# Reshaping a minibinder against a Phenylobacterium ATPase

The binder covered a patch of helices and loops on an ATPase from Phenylobacterium, where aromatic rings and prolines lay among polar and charged side chains. No binder described here was made or assayed; all structures and binding effects are predictions.

Target, possibly one domain of the protein: MKVLGIAVALLAAGTAHAEVADKDAAGFQIRHVVAIDAPPAKVRAATLDIGRWWNSSHTYSGDAKNLSIDAAGCFCEKLPDGFVRHMSIVYSAPDALRMAGGLGPLATTGAGGHLGLQFDKTADPNKTQLTLTYDVGGYAKGGLAQTWAGPVDGVLGEQVARLKAYVETGKPQ

Starting binder, 74 residues: MEERFKEILEELEKVDNEEELEEITQKFGEFFIRELLKAKGNDEEDDKINDWHEEFSEKAEKKLKKIEEREKKQ

The predicted pose of the binder on its target:
């Protein structure tokens, strides 16, 4: 089945540089760039408060309050009889957070990746340029990029929009 | 769940332009991820959900080709 172009091409048109930025047989890259009306330190702190803005329908538990990013670098979700490690922080700095792993249901495939958040200063110290990238590679039944690139782009785009709303208004919308 | 997929396919059948196709494709993508989360890695459920993805994608590609051919003829 060859359906690569439809999901990717249509999603790339909708936002201020949100798209499947690259793909091939080995994997794909998602990239979202968004302006947030808050200083970088505030945006970074809000990102770590992930249970307050992540969409509960995109969790295993059904409740985003079970998500956390803790001091040991676990982006994790508590379950009644266990837990999910969505990602591990592999780099943390004032202007960046980088994580490794197969976020969400990607963890049930042979795929994983590197998710990077960059919190860049602008000419306005009360504004941030947030760049999210997610480089995903590995084995997935049906072709990794063909099956996953579009859905992953859509869900991450929604989460970035929710983070922006949370930071700017106090509510993820 | 299979009923929700059928509803999405019915909406896809009614699509008449690229904007509508983009909207339903995003809706399917969100549905796809949610169903995989509910399946929690169960192999049989994952196979079913991936089969839904293949069916949606095949039909969406046919829709896109029809839209593109119509627009070429203007």
């Amino acid at each position: 089945m060859k359906v690569l172009g439809i999901a990717v091409a249509l999603l790339a048109a909708g936002t201020a540089h949100a798209e499947v930025a690259d793909k091939d047989a080995a994997g794909f890259q998602i990239r979202h760039v968004v302006a947030i009306d808050a200083p970088p330190a505030k945006v970074r702190a809000a990102t770590l408060d992930i249970g307050r803005w992540w969409n509960s329908s995109h969790t295993y538990s059904g409740d985003a309050k079970n998500l956390s990013i803790d001091a040991a670098g676990c982006f994790c979700e508590k379950l009644p009889d266990g837990f999910v490690r969505h990602m591990s922080i592999v780099y943390s700095a004032p202007d960046a957070l980088r994580m490794a792993g197969g976020l969400g249901p990607l963890a049930t495939t042979g795929a994983g990746g590197h998710l990077g958040l960059q919190f860049d200063k602008t000419a306005d110290p009360n504004k941030t340029q947030l760049t999210l990238t997610y480089d995903v590679g590995g084995y997935a039944k049906g072709g990794l990029a063909q099956t996953w690139a579009g859905p992953v782009d859509g869900v991450l785009g929604e989460q970035v929009a929710r983070l922006k709303a949370y930071v700017e208004t106090g509510k993820p919308q | 769940m299979e009923e929700r997929f059928k509803e999405i396919l019915e909406e896809l059948e009614k699509v008449d332009n690229e904007e509508e196709l983009e909207e339903i494709t995003q809706k399917f993508g969100e549905f796809f991820i949610r169903e995989l989360l509910k399946a929690k890695g169960n192999d049989e459920e994952d196979d079913k959900i991936n089969d839904w993805h293949e069916e949606f994608s095949e039909k969406a590609e046919k829709k896109l080709k029809k839209i593109e051919e119509r627009e070429k003829k203007q």

The binder faced the target with its second and third helices and the loop between them. Each mutant was built on the running best, initially the starting design, and compared with it.

## 1. Positions 22 and 62

With alanine in place of both Glu22 and Lys62, the binder was predicted to lose much affinity. Glu22, in the second helix, had only grazed target Leu10, Leu11 and Gly14, while Lys62, in the third, had no lasting contact. The mutant gave no reliable pose, and such sparse contacts do not explain the loss.

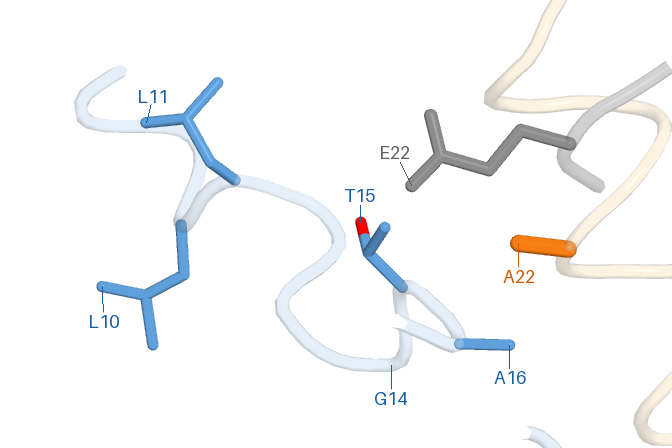
Alanine in place of Glu22 near target Leu10, Leu11 and Gly14, with the old side chain gray, the new one orange and target residues blue. The close-ups each come from a single predicted structure, whose polar contacts are dashed; the text counts only contacts that most of the models share.

## 2. Position 36

With methionine in place of Leu36, the modelled interaction gained strength, and this mutant became the running best. Both side chains reached from the second helix to target Pro105 and Trp148. Flexible, unbranched methionine may have fitted these rings more comfortably. Binder Asp43 also gained a salt bridge to target Lys141.

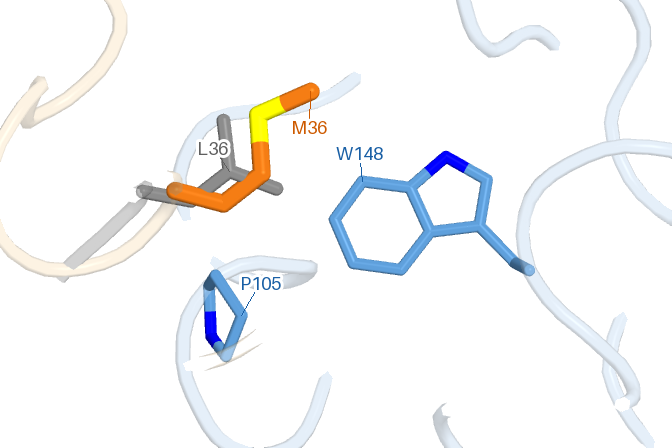
Methionine in place of Leu36, beside target Pro105 and Trp148.

## 3. Positions 22 and 40

Incorporating tryptophan in place of Glu22 and aspartate in place of Lys40 reduced predicted affinity. Trp22 found no steady partner. In the loop, Lys40 had rested against target Tyr60, whereas Asp40 only skimmed Tyr60 and Thr108. Aspartate may have been too short to cover the ring, though either replacement could have been responsible.

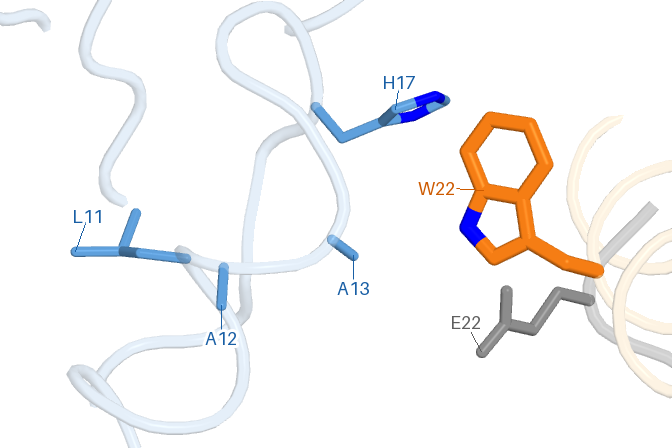
Tryptophan in place of Glu22, near target Leu11, Ala12, Ala13 and His17.

## 4. Positions 26 and 40

Next to the running best, the mutant with isoleucine in place of Gln26 and tyrosine in place of Lys40 was predicted to bind worse. Position 26, in the second helix, traded a faint contact with target Gly154 for one with Leu11, which binder Thr25 now also met. Tyr40 still lay against target Tyr60, so the contacts offered no clear cause.

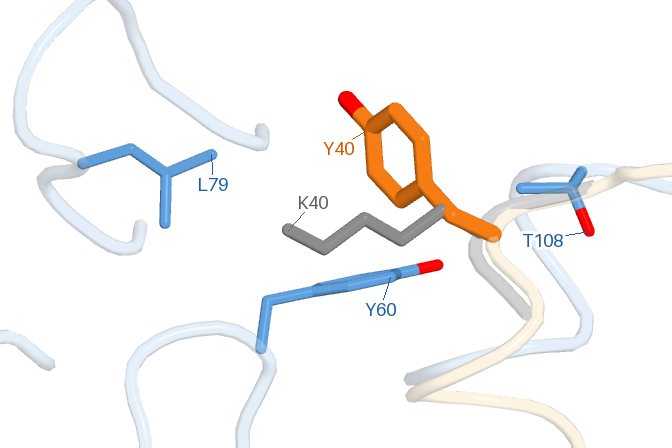
Tyrosine in place of Lys40, with target Tyr60, Leu79 and Thr108.

## 5. Positions 37 and 41

The mutant with asparagine in place of Leu37 and glutamine in place of Gly41 lost computed affinity sharply. Leu37, in the second helix, had nestled among target His58, Thr59, Tyr60, Gly104 and Pro105, while loop residue Gly41 brushed Thr108. No dependable pose emerged. Burying a polar amide may have been costly, as may losing glycine's freedom in the loop.

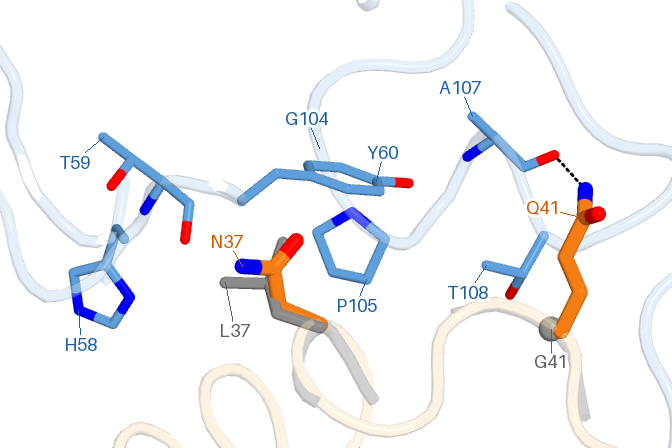
Asparagine and glutamine in place of Leu37 and Gly41, near target His58, Tyr60, Pro105 and Thr108.

## 6. Positions 26 and 61

With tryptophan in place of Gln26 and methionine in place of Glu61, the predicted interaction fell far below the running best. Gln26 had lightly touched target Gly154, as third-helix Glu61 had Ile6. The bulky indole might have crowded the interface, but without a trustworthy pose the cause remained open.

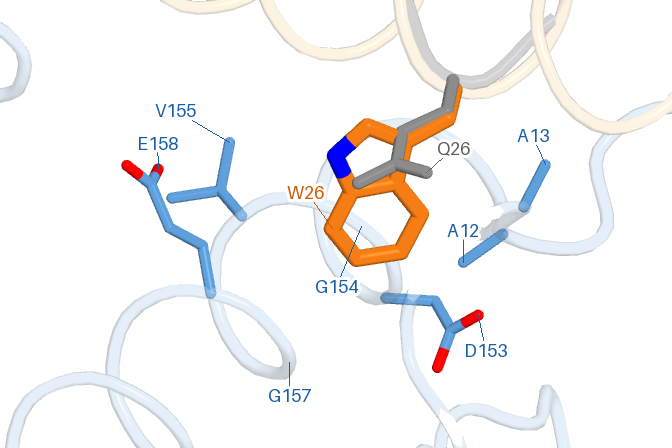
Tryptophan in place of Gln26, overlaid on the earlier design's pose near target Gly154, Val155 and Glu158.

## 7. Position 37

Incorporating histidine in place of Leu37 lowered the expected affinity. Histidine kept the same target neighbours: His58, Thr59, Tyr60, Gly104 and Pro105. Its flat, polar ring probably suited this hollow less well than leucine's branched hydrocarbon. Touching the same residues did not guarantee an equally good fit.

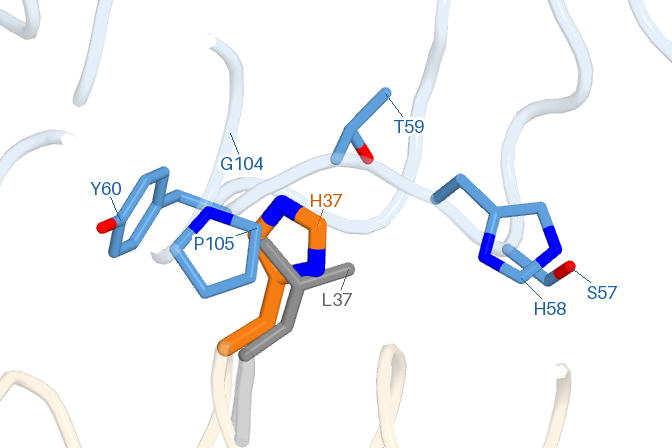
Histidine in place of Leu37, among target His58, Thr59, Tyr60, Gly104 and Pro105.

## 8. Positions 22 and 32

With methionine in place of both Glu22 and Phe32, the mutant was predicted to bind far worse than the running best. Glu22 had been marginal, but Phe32, also in the second helix, had pressed against target Thr147, Trp148 and Pro151. The mutant could not be placed reliably. Losing the broad aromatic face was a plausible cause, although it was never tested alone.

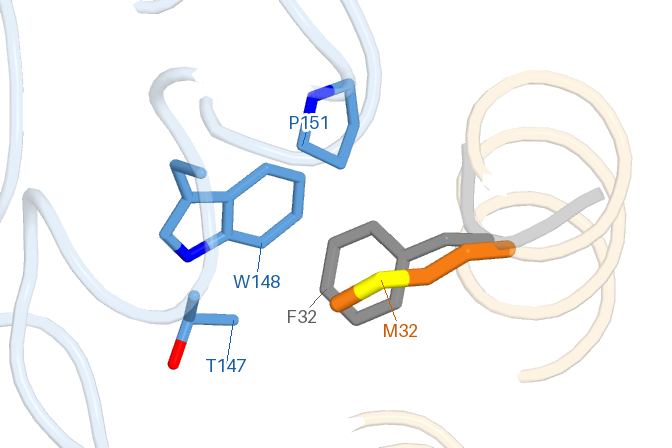
Methionine in place of Phe32, beside target Thr147, Trp148 and Pro151.

## 9. Positions 47 and 61

The mutant with methionine in place of Asp47 and alanine in place of Glu61 suffered a large loss of predicted affinity. Neither new third-helix residue held a contact, so Asp47's salt bridge to target Lys141 and Glu61's slight touch on Ile6 disappeared. Target His58 also exchanged binder Arg34 for Glu30. The lost charge pair may have mattered, but the replacements were not separated.

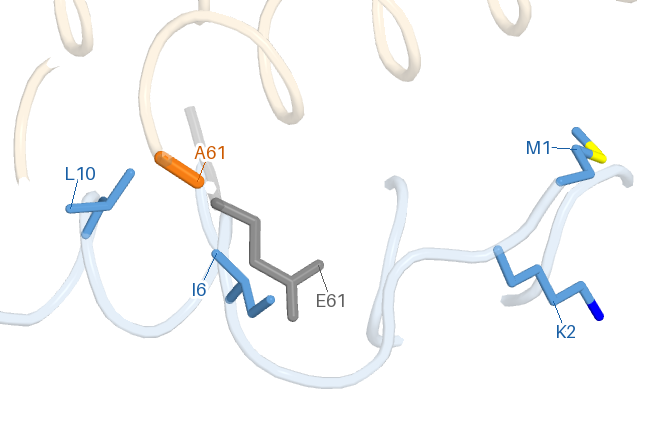
Alanine in place of Glu61, near target Met1, Lys2, Ile6 and Leu10.

## 10. Positions 33 and 37

With tyrosine in place of Ile33 and valine in place of Leu37, the computed interaction weakened against the running best. Ile33, in the second helix, had met target His58, Pro105, Trp148, Pro151 and Val155; tyrosine lost Trp148 and Pro151. Val37 retained only Tyr60 and Pro105, and the pose shifted. A larger residue paired with a shorter one apparently matched the surface less well.

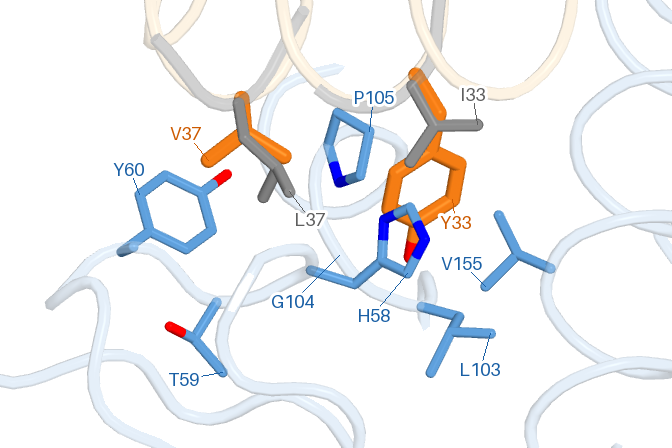
Tyrosine and valine in place of Ile33 and Leu37, near target His58, Tyr60, Pro105 and Val155.

## 11. Positions 23 and 40

Incorporating leucine in place of Glu23 and methionine in place of Lys40 left predicted affinity about the same. Position 23, in the second helix, made no steady contact either way. Met40 preserved the packing against target Tyr60, suggesting that a long, flexible chain could serve without a charge. The binder moved and lost its Asp43 bridge to target Lys141.

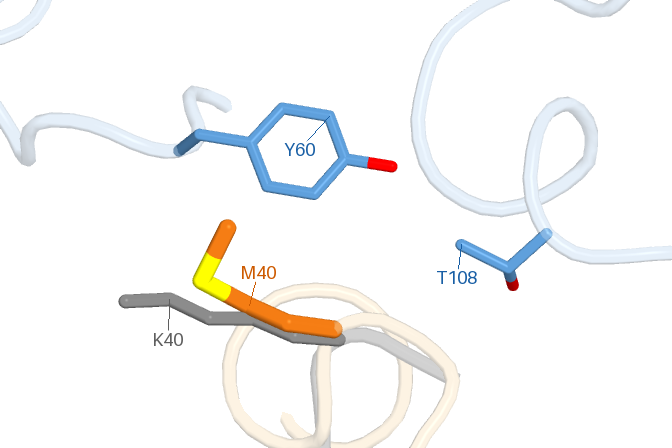
Methionine in place of Lys40, near target Tyr60 and Thr108.

## 12. Position 34

With serine in place of Arg34, the mutant was predicted to bind about as well as the running best. Arginine had reached from the second helix to target Ser57 and His58, which serine scarcely touched. Meanwhile, binder Gln26 gained a hydrogen bond to the backbone of target Gly154. Arginine's packing was apparently dispensable or compensated for.

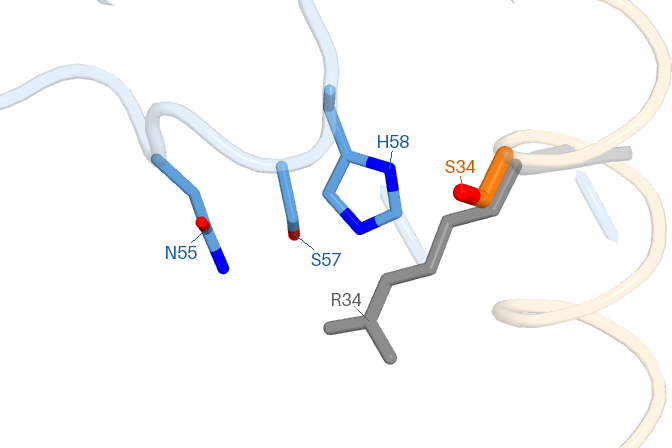
Serine in place of Arg34, near target Asn55, Ser57 and His58.

## 13. Position 43

The mutant with arginine in place of Asp43 roughly kept its modelled affinity. Reversing this third-helix charge removed the salt bridge to target Lys141, and arginine found no other partner. The pose shifted, and binder Leu37 lost target Gly104. This particular bridge therefore seemed to contribute little.

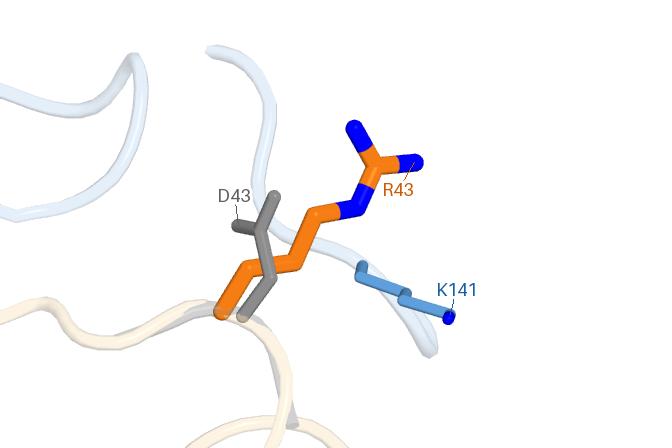
Arginine in place of Asp43, near target Lys141.

## 14. Positions 26 and 40

With lysine in place of Gln26 and arginine in place of Lys40, the predicted interaction gained strength, giving a new running best that retained Met36. Lys26 held no steady contact, and the Asp43 bridge disappeared. Arg40 kept the packing against target Tyr60 and added a hydrogen bond to its backbone. Arginine's long reach and guanidinium group offered a plausible explanation, though Lys26 may have contributed.

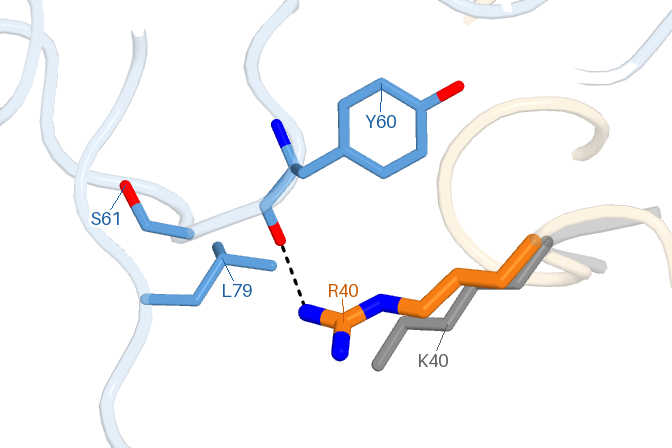
Arginine in place of Lys40, with target Tyr60, Ser61 and Leu79.

## 15. Positions 37 and 68

Incorporating glycine in place of Leu37 and aspartate in place of Glu68 greatly reduced predicted affinity. Position 68, in the third helix, had no lasting contact before or after. Gly37 gave up leucine's packing and only grazed target Tyr60 and Pro105, probably leaving a cavity and loosening the helix. The loss came despite the return of the Asp43 bridge.

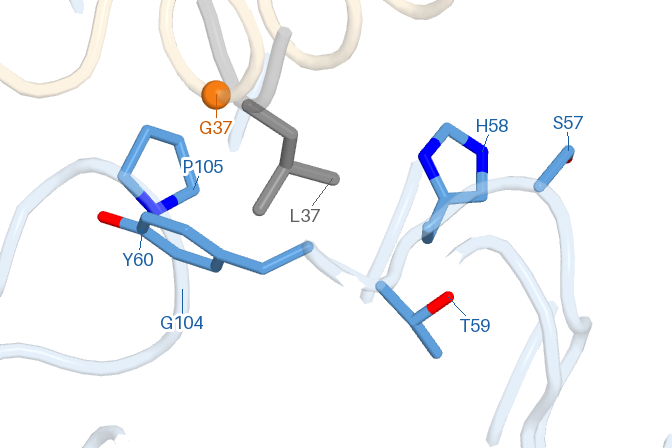
Glycine in place of Leu37, near target His58, Thr59, Tyr60 and Pro105.

## 16. Position 21

Next to the running best, the mutant with methionine in place of Leu21 was expected to bind about equally well. Neither side chain at this second-helix position steadily engaged the target, consistent with a neutral exchange of nonpolar residues. The Asp43 bridge appeared here too, without evident benefit.

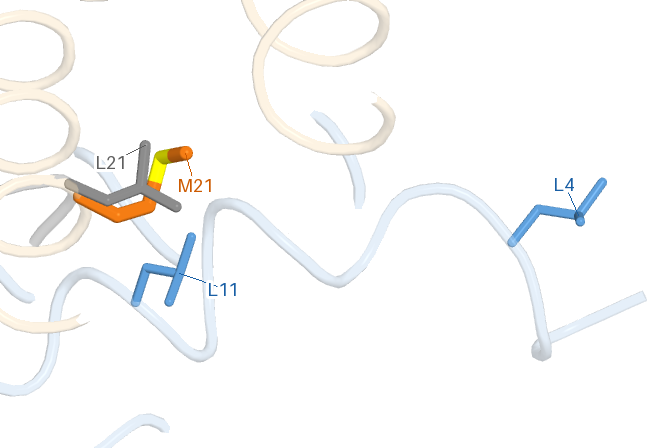
Methionine in place of Leu21, with target Leu4 and Leu11.

## 17. Positions 22 and 57

The mutant with asparagine in place of Glu22 and phenylalanine in place of the binder's third-helix Ser57 lost predicted affinity. Neither position had a stable target contact before or after, and Asp43 again paired with target Lys141. The contacts did not account for the decline.

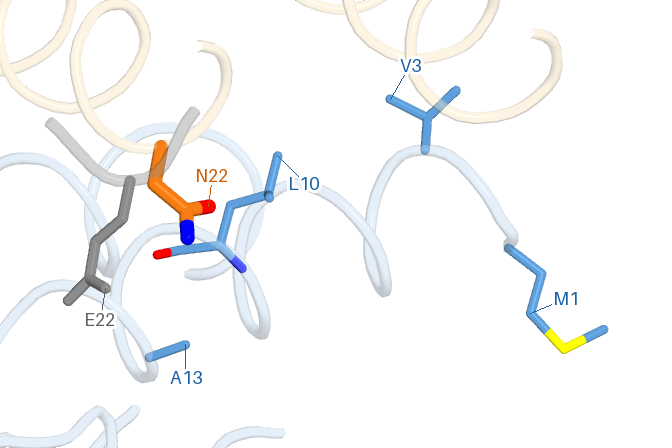
Asparagine in place of Glu22, with target Met1, Val3, Leu10 and Ala13.

## 18. Positions 30 and 50

With serine in place of Glu30 and leucine in place of Asn50, the modelled interaction strengthened, and this mutant became the running best. Glu30, in the second helix, had sat near the like-charged target Glu158; serine removed that pairing and hydrogen-bonded to target His58. In the third helix, Asn50 had merely brushed target Thr147, whereas leucine settled against Lys141 and Gly142. The pose shifted and the Asp43 bridge returned. Reduced repulsion and added packing may both have helped.

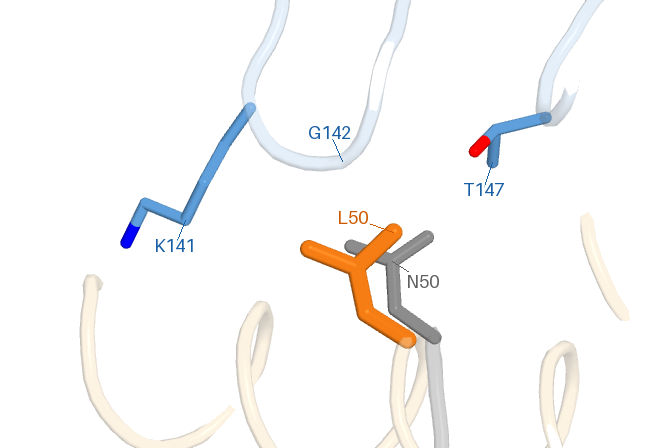
Leucine in place of Asn50, near target Lys141, Gly142 and Thr147.

## What the target asked of a binder

The best design carried Lys26, Ser30, Met36, Arg40 and Leu50. It was predicted to bind far better than the start, through a confidently modelled interface.

Final binder: MEERFKEILEELEKVDNEEELEEITKKFGSFFIREMLKARGNDEEDDKILDWHEEFSEKAEKKLKKIEEREKKQ

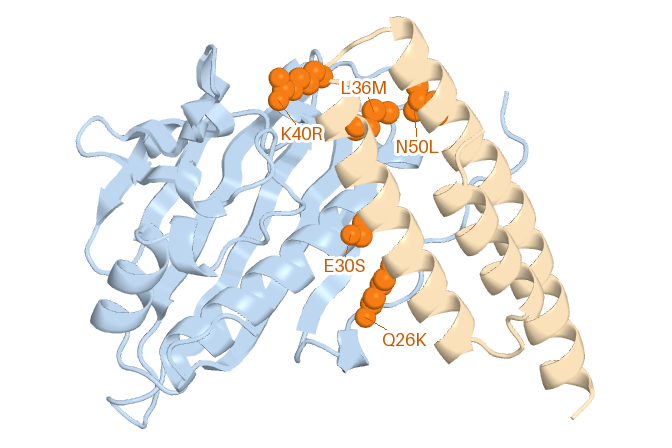
The final complex, with the target pale blue, the binder pale orange and side chains differing from the start shown as orange spheres.

The predictions favored a nonpolar core on the binder's second helix: aromatic Phe32 against target Trp148 and Pro151, branched Ile33 between His58 and Val155, flexible Met36 on Pro105 and Trp148, and Leu37 beside Tyr60. Every mutant that replaced Leu37 with a smaller or more polar residue fared worse.

Around that core, they favored a long side chain at binder position 40, with arginine able to bond to the backbone of target Tyr60. The best design also paired a small, neutral hydrogen-bonding residue at 30 with a nonpolar one at 50. It retained Asp47 opposite target Lys141, and His53 bonded to the backbone of target Thr147. Binder positions 21, 34 and 43 tolerated the changes tried.

The predictions argued against an acid near target Glu158 or at binder position 40, and against disturbing Phe32, Ile33 or Asp47, although that evidence came from paired replacements. Mutants altering binder Glu22 or Glu61 also consistently fared worse, so even lightly contacting positions deserved caution.